# Changing a minibinder against a Cys-tRNA deacylase

The target was Cys-tRNA(Pro)/Cys-tRNA(Cys) deacylase from Peptostreptococcaceae.

Target sequence: MKTKKTNAMRILEEKNINYTAHEYDSKGFMSGTEVAGKVGFANERVFKTLVTQGEKEYYVFILPSDAELSLKKAAKLAGEKNIHMINPNDLKKVTGYIKGGCSPVGMRKEYKTFIHDSALNQETILVSGGALGCQVEIEPKTLIENFDIQAEDIIQ

Starting binder sequence: DEEYTIEEFIEVFEYIRQMLRDEPDYLIELIKKNPEYKELVIKHFLEELILGGGVLKLSEKQWKNLLRVISSNPKLQEIYGEILKEKKKQ

Here is the predicted structure of the unmutated complex.
């Protein structure tokens, strides 16, 4: 494995959390379904991480890569009147993932984070490993418990 | 003056797709606030959508909203036209 350890990987290792890194050759845009195919996993196991913006805070949502975030549900869970997808200009600054591959682990700040509750139906799930072309496979309960994540219904 | 590779825009494309579905007016306002950067981001999005290998896809609703976003900005209209000309050469 050639991938340099990301901030996400360092934090997982510091917490003694088991994970498996999966690399794939990323060229151009890839849908969540294509990523799942490249890493050899069912679509329902591959999760994407989306950052949203409320009035004064940012909120992180982890959901199946082939699903759509419900901004109405997101706003309610966050306690916000309205919530927007983050301004793309701010994504790198807010998350700290300057070269892409935004992971729910190791962001610049501990943002309130939600995961779609279907994750709990899986023995393991894949989330970004903190670099393009890198996924980390992790037990969802371990992820939730160690990072104070709330499992909720967040999709359309 | 920021320079990006196409690989650095990949992550942003998902946010643009979702904004096109749910928040097209918000996207229009974001472009007004920082037009040079956003025009560059939208240019790369259009290139991947139209000139790419068909992986980036939009629903009919997203296409309708994308055309509305393009119509709101003369520079984006110019960029779109140039990309369509390039597509016809292929």
């Amino acid at each position: 494995m050639k991938t340099k350890k990301t901030n996400a990987m360092r934090i997982l290792e510091e917490k003694n959390i088991n994970y498996t890194a999966h690399e794939y050759d990323s060229k151009g845009f890839m849908s969540g379904t294509e990523v799942a195919g490249k890493v050899g996993f069912a679509n329902e196991r591959v999760f994407k991480t989306l950052v949203t913006q409320g009035e004064k805070e940012y909120y992180v949502f982890i959901l199946p890569s082939d699903a759509e975030l419900s901004l109405k549900k997101a706003a309610k869970l966050a306690g916000e009147k309205n919530i927007h997808m983050i301004n793309p200009n701010d994504l790198k600054k807010v998350t700290g993932y300057i070269k892409g591959g935004c992971s729910p682990v190791g962001m610049r700040k501990e943002y309130k984070t939600f995961i779609h509750d279907s994750a709990l139906n899986q023995e393991t799930i894949l989330v970004s490993g903190g670099a393009l072309g890198c996924q980390v496979e992790i037990e969802p309960k371990t992820l939730i418990e160690n990072f104070d994540i709330q499992a909720e219904d967040i999709i359309q | 003056d920021e320079e990006y590779t196409i690989e650095e825009f990949i992550e942003v494309f998902e946010y643009i797709r979702q904004m096109l579905r749910d928040e097209p007016d918000y996207l229009i306002e974001l472009i007004k606030k920082n037009p040079e950067y956003k025009e560059l981001v939208i240019k790369h999005f259009l290139e991947e959508l139209i000139l790419g290998g068909g992986v980036l896809k939009l629903s009919e609703k997203q296409w309708k909203n994308l055309l509305r976003v393009i119509s709101s900005n003369p520079k984006l209209q110019e960029i779109y036209g140039e990309i369509l000309k390039e597509k016809k050469k292929q």

All structures and effects described here came from computational prediction, and real binding may differ.

## 1. E11->Y and Y26->T

With E11->Y and Y26->T, the binder was predicted to bind far less tightly than the template (the best design so far, initially the starting one). Binder E11 had lain against target G100, G101 and C102, hydrogen bonding to the backbone of the last two, while binder Y26 had rested on target H84. The variant could not be placed reliably. A tyrosine may have been too bulky for the glycine loop, but either change could have been responsible.

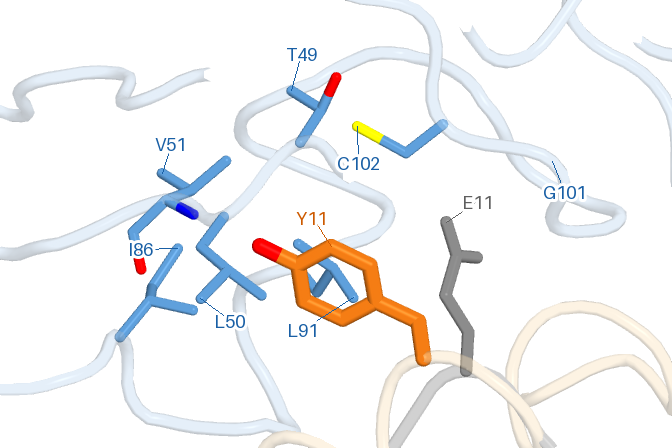
E11->Y laid onto the earlier pose near target L91, G101 and C102, with the old side chain gray, the new one orange and target residues blue. The close-ups each come from a single predicted structure, whose polar contacts are dashed; the discussion ignores those that don't recur across predictions.

## 2. M19->L and K38->W

In predicted binding, M19->L with K38->W was a large step backward. Binder M19 had touched target M85 and P88, and binder K38 had hydrogen bonded to target N87 and N89. A branched leucine and a bulky tryptophan offered quite different shapes, but no dependable pose emerged to show which mattered.

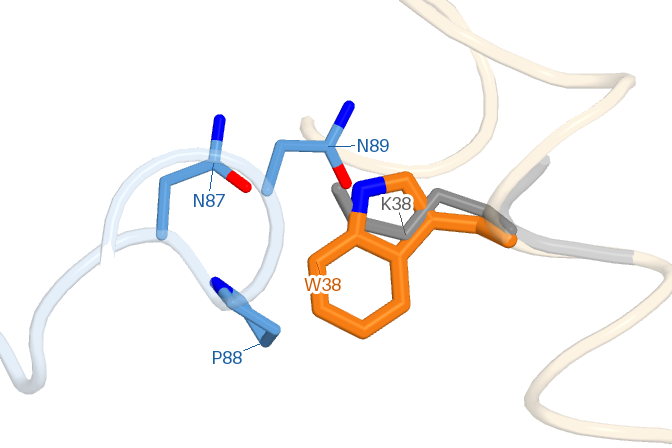
K38->W laid onto the earlier pose beside target N87, P88 and N89.

## 3. D22->S

The D22->S mutant was expected to bind less avidly than the template. Binder D22 had only grazed the target, whereas serine hydrogen bonded to target E68 and touched L71. Elsewhere, however, binder E48, V55 and L56 all lost contact with target F29. That distant loss may have outweighed the local gain.

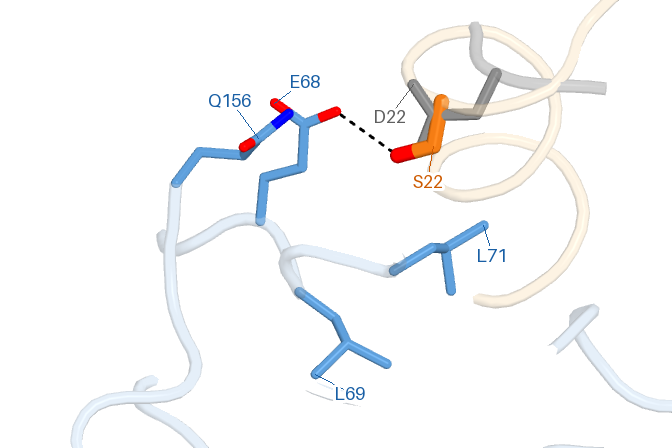
D22->S beside target E68, L69, L71 and Q156.

## 4. R21->L

In the model, R21->L seemed to favor complex formation. Binder R21 had formed a salt bridge with target E68 and a hydrogen bond to the backbone of L69. Leucine gave up both, but lay against target E68 and Q156. Binder Q18 also gained packing on target L50 and L69, and binder D22 a hydrogen bond to target Q156.

Exposed salt bridges often contribute little because water competes for both charges, so closer packing nearby was plausibly worth more. This variant became the template.

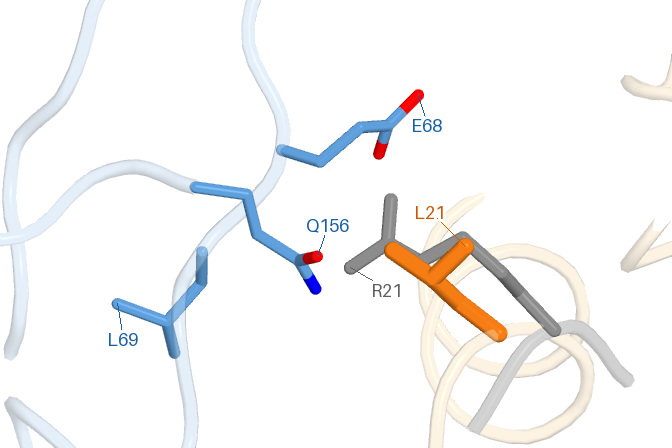
R21->L beside target E68, L69 and Q156.

## 5. R17->E and K38->S

With R17->E and K38->S, computed affinity was about unchanged, and the template was kept. Binder R17 had formed a salt bridge with target E68 while sitting near the like charge of target K48. Glutamate did neither and only brushed target F29, so attraction and repulsion may have been lost in equal measure. Binder K38 had no stable contact in this template, and serine made none either.

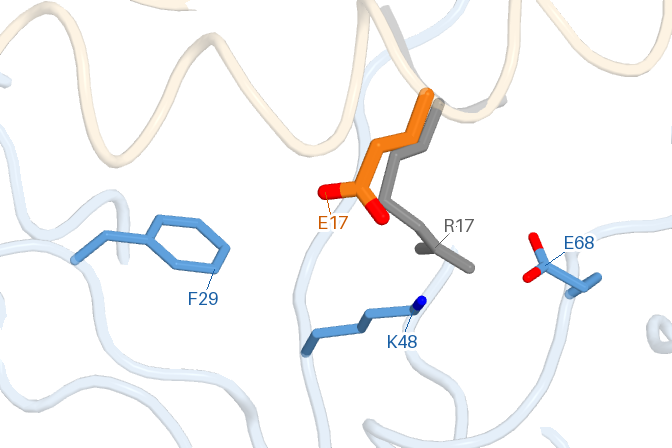
R17->E near target F29, K48 and E68.

## 6. E11->K and L30->F

After E11->K and L30->F, the binder was predicted to hold the target much less tightly, and its position became uncertain. Binder E11 had touched target L91 and hydrogen bonded to the backbone of G101, while binder L30 had leaned on target N87. A carboxylate can accept hydrogen bonds from backbone NH groups, which lysine's side chain cannot. That offered a likely explanation, although the added bulk at binder position 30 could also have contributed.

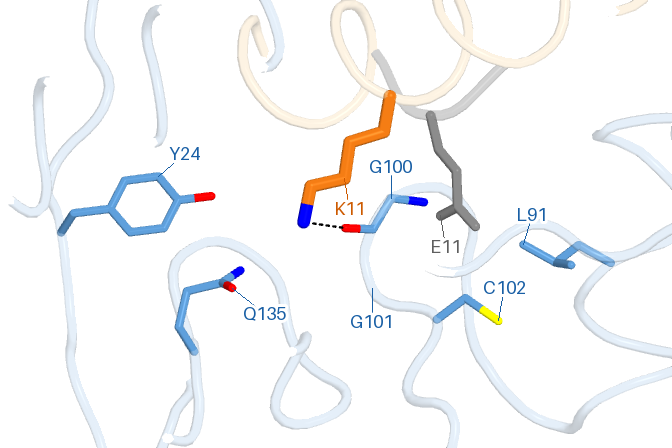
E11->K near target L91, G100, G101 and C102.

## 7. Q18->Y and V55->K

For modelled binding, Q18->Y with V55->K was a major setback. Binder Y18 kept the glutamine's contacts with target L50, E68, L69 and M85, and added hydrogen bonds to K48, E68 and the backbone of A67. However, binder L21 lost its packing on target E68 and Q156. Binder V55 had touched target F29, M30 and E34, and lysine retained only E34. The extra hydrogen bonds apparently did not repay the lost packing.

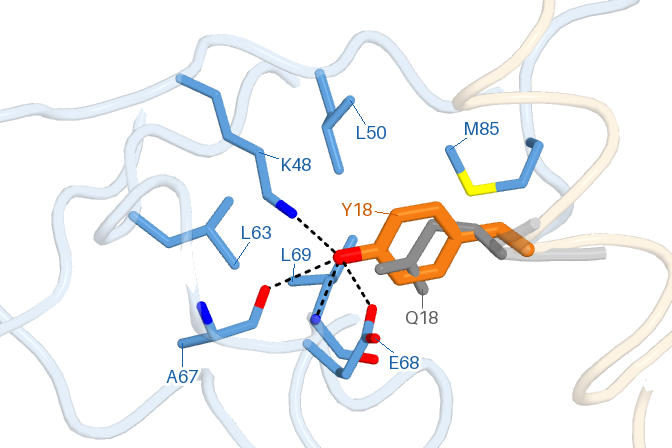
Q18->Y among target K48, L50, A67, E68, L69 and M85.

## 8. Y15->W and L21->F

The mutant carrying Y15->W and L21->F was expected to bind far less avidly. Binder Y15 had nestled among target L50, V51, M85, I86 and L91, with a hydrogen bond to the V51 backbone. Binder L21 had rested on target E68 and Q156. Tryptophan may have overfilled the hydrophobic pocket, but without a trustworthy pose, its effect could not be separated from that of the phenylalanine.

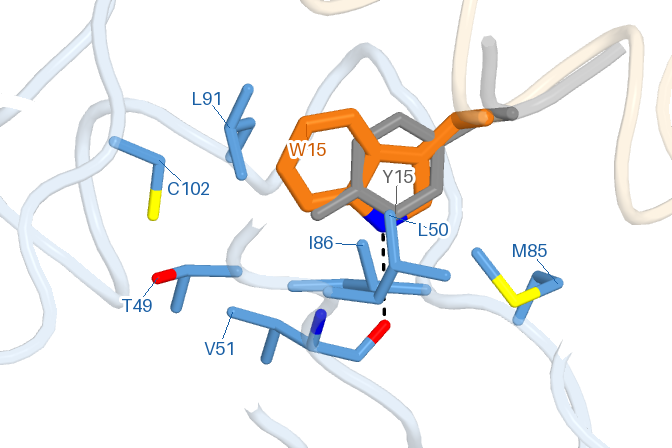
Y15->W near target L50, V51, M85, I86 and L91.

## 9. E14->Y and Q18->E

Together, E14->Y and Q18->E seemed to strongly disfavor the predicted complex. Binder E14 had formed a salt bridge with target K48, whereas tyrosine turned to target F29 and the backbone of M30. Binder E18 took over the bridge but lost the glutamine's contacts with target E68 and L69. Binder E11 also lost its hydrogen bond to target G101. Pairing K48 from another position was apparently not enough to preserve the fit.

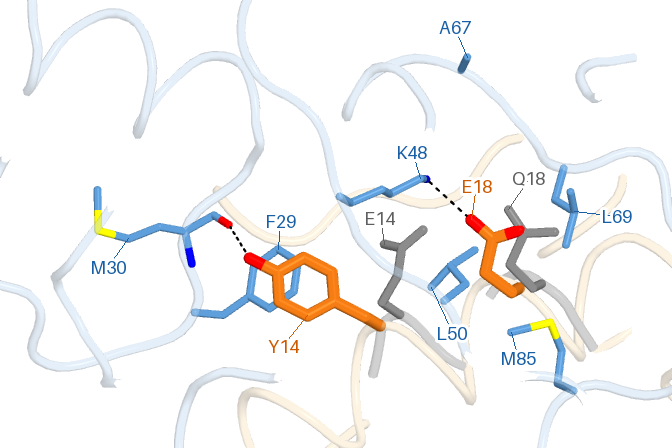
Q18->E and E14->Y near target F29, M30, K48, L50, L69 and M85.

## 10. K38->R

K38->R neither raised nor lowered the predicted affinity appreciably, so the template stayed. Neither lysine nor arginine made lasting contact with the target. Together with the serine in step 5, this suggested that a polar residue here contributed little in this template.

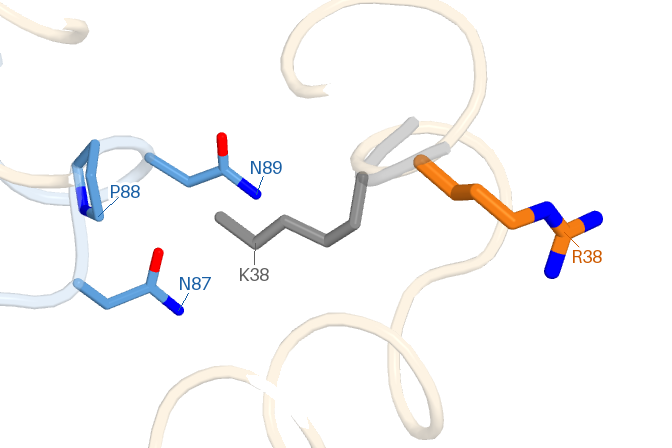
K38->R near target N87, P88 and N89.

## 11. Y15->I and E23->T

Following Y15->I and E23->T, the binder was expected to bind less tightly. Binder I15 still touched target M85, I86 and L91, but no longer reached L50 or V51. Binder E23 had packed against target L71 and H84, hydrogen bonding to H84 and the backbone of M85. The shorter threonine only skimmed L71. Both changes removed hydrogen bonds, so this step alone could not apportion the loss.

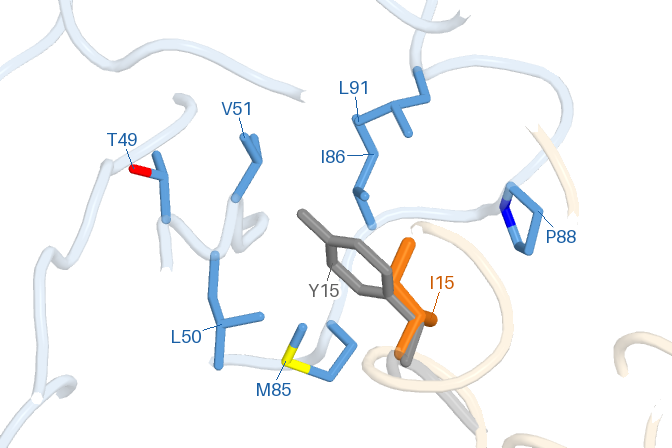
Y15->I near target L50, V51, M85, I86 and L91.

## 12. E14->Q and E23->Y

In terms of computed binding, E14->Q with E23->Y was a severe loss, and the model found no convincing placement. Glutamine removed the charge that had paired binder position 14 with target K48. Tyrosine replaced the carboxylate that had engaged target H84 and the M85 backbone. Either loss could have unsettled the complex.

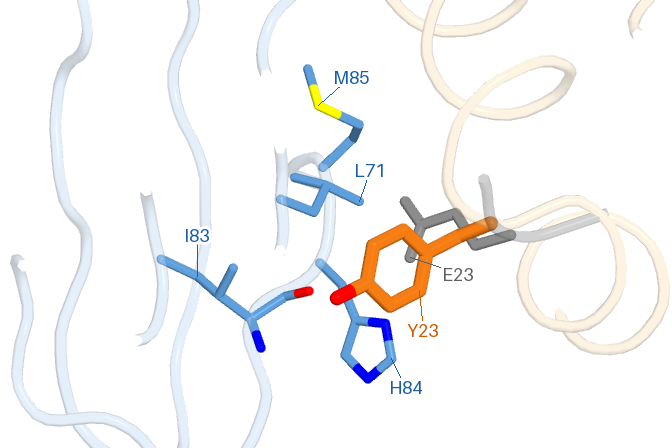
E23->Y laid onto the earlier pose beside target L71, I83, H84 and M85.

## 13. E14->H

The E14->H mutant was predicted to bind much less avidly. Histidine still touched target K48, but the salt bridge was gone. The binder shifted, with its I10, Y15 and Q18 losing packing on target G28, V51 and L50, respectively.

This single change was good evidence for the value of E14. Unlike the bridge given up in step 4, its bridge seemed to hold the first helix in place, despite the like charge of target E68 nearby.

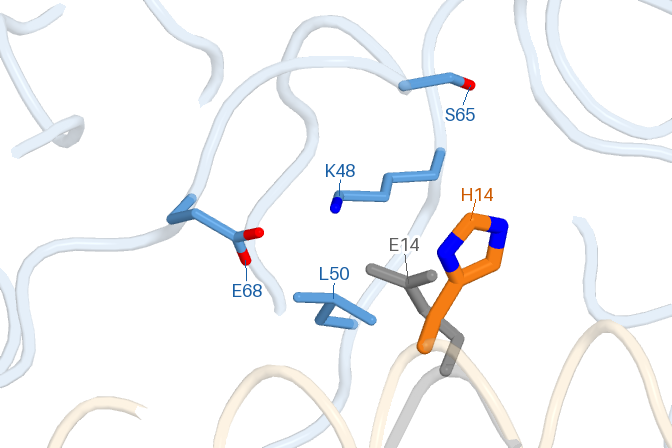
E14->H beside target K48, L50, S65 and E68.

## 14. I10->V and Y15->I

I10->V with Y15->I seemed to leave the modelled complex about as favorable as before, and the template was retained. Binder V10 kept contact with target F29 but lost G28. Binder I15 touched only target M85 and I86, without the tyrosine's hydrogen bond to V51.

A smaller hydrophobic residue could therefore serve at position 15, at least alongside V10. This pointed to E23->T as the likelier cause of the loss in step 11.

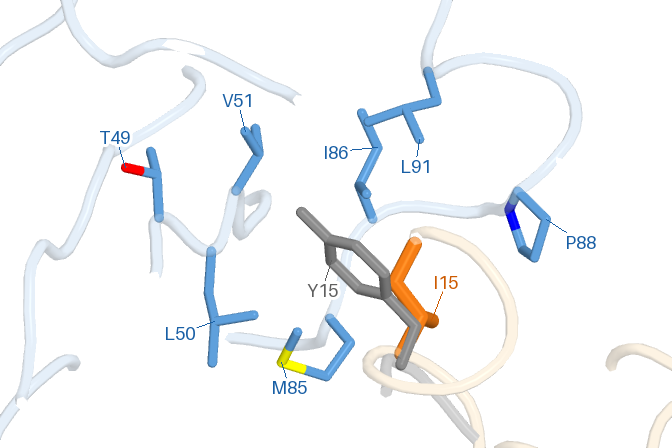
Y15->I near target V51, M85, I86 and P88.

## 15. V12->S and V55->S

With V12->S and V55->S, the expected affinity was raised. Binder S12 touched target P88 as valine had. Binder S55 kept contact with target F29, lost M30, and hydrogen bonded to E34, whose carboxylate suits a hydroxyl partner. Elsewhere, binder E8 gained a salt bridge with target K92, and binder I10 and E11 gained packing on target L132 and G100, respectively.

The smaller side chains may have let the binder seat better, though neither was tried alone. Both were carried into the new template.

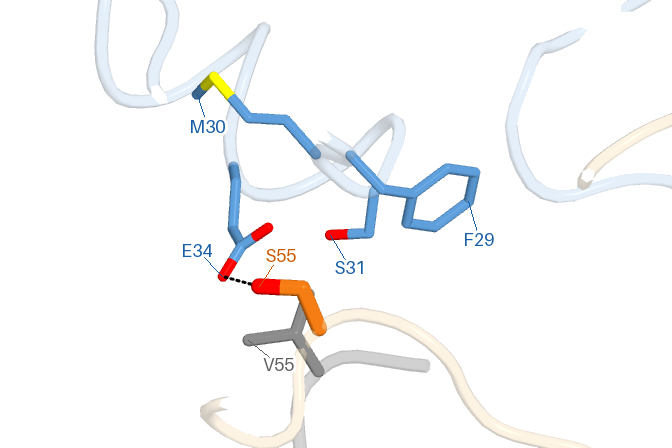
V55->S beside target F29, M30, S31 and E34.

## 16. I10->T and E23->I

After I10->T and E23->I, the binder was predicted to bind far less tightly, with no reliable pose. Binder I10 had rested on target G28, F29 and L132, a largely nonpolar surface probably less suited to threonine. Isoleucine at binder position 23 could not reproduce the glutamate's hydrogen bonds to target H84 and M85. Both were plausible causes.

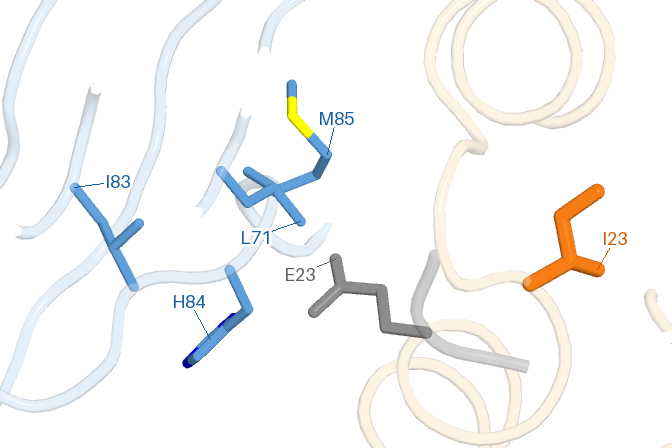
E23->I laid onto the earlier pose beside target L71, I83, H84 and M85.

## 17. K38->F and L56->I

For predicted binding, K38->F with L56->I was an improvement. Where binder K38 had made no persistent contact, phenylalanine lay against target N87 and P88. Binder I56 touched target F29 as leucine had. Binder Y37 gained a hydrogen bond to the backbone of target N89, while binder Y4 lost its contacts with N89 and binder L21 left target Q156.

Aromatic rings pack well against proline, making F38 an appealing explanation, although it was not tested alone. The larger tryptophan in step 2 had come with a different partner and template, so it did not settle the matter. Both changes were kept.

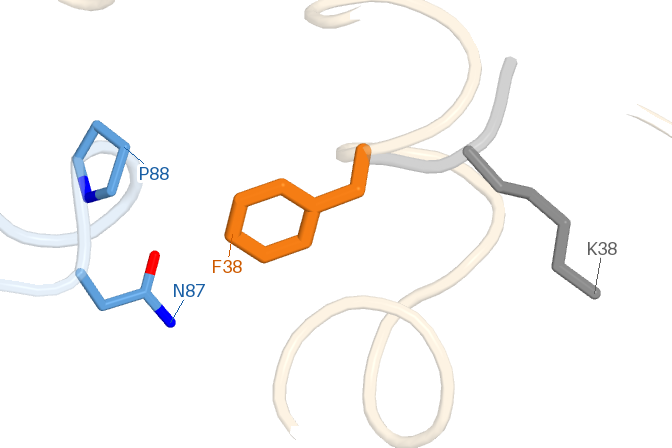
K38->F beside target N87 and P88.

## The final design and what the target favored

The design from step 17 was the best overall, carrying V12->S, R21->L, K38->F, V55->S and L56->I. It was predicted to bind far better than the starting design, with a confidently modelled interface.

Final binder sequence: DEEYTIEEFIESFEYIRQMLLDEPDYLIELIKKNPEYFELVIKHFLEELILGGGSIKLSEKQWKNLLRVISSNPKLQEIYGEILKEKKKQ

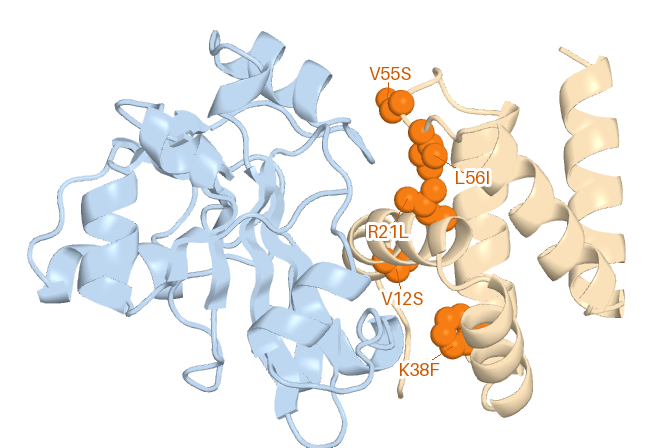
The final complex, with the target pale blue, the binder pale orange and side chains that differ from the start shown as orange spheres.

The predictions favored an interface built on the binder's first helix and the loop after it, anchored by glutamates. Binder E14 paired with target K48 and had the most direct support. Binder E11 engaged the backbone of target G101 and C102, and binder E23 engaged target H84 and M85. Every variant replacing one of these fared worse, although E11 and E23 were only changed in pairs.

Around those anchors, the predictions favored nonpolar packing of moderate size. Binder position 15 took tyrosine or isoleucine against target M85 and I86, position 10 took isoleucine or valine against target F29, and position 21 did better with leucine than arginine beside target E68. Target F29 also gathered binder F13, E48, S55 and I56. As parts of paired changes, the model preferred serines at binder positions 12 and 55, phenylalanine at 38 against target P88, and isoleucine at 56.

The predictions argued against removing the anchoring carboxylates or replacing binder D22 with serine. Less conclusively, they discouraged larger aromatic residues at binder positions 15, 18 and 21. New hydrogen bonds did not rescue variants that lost packing elsewhere on the target.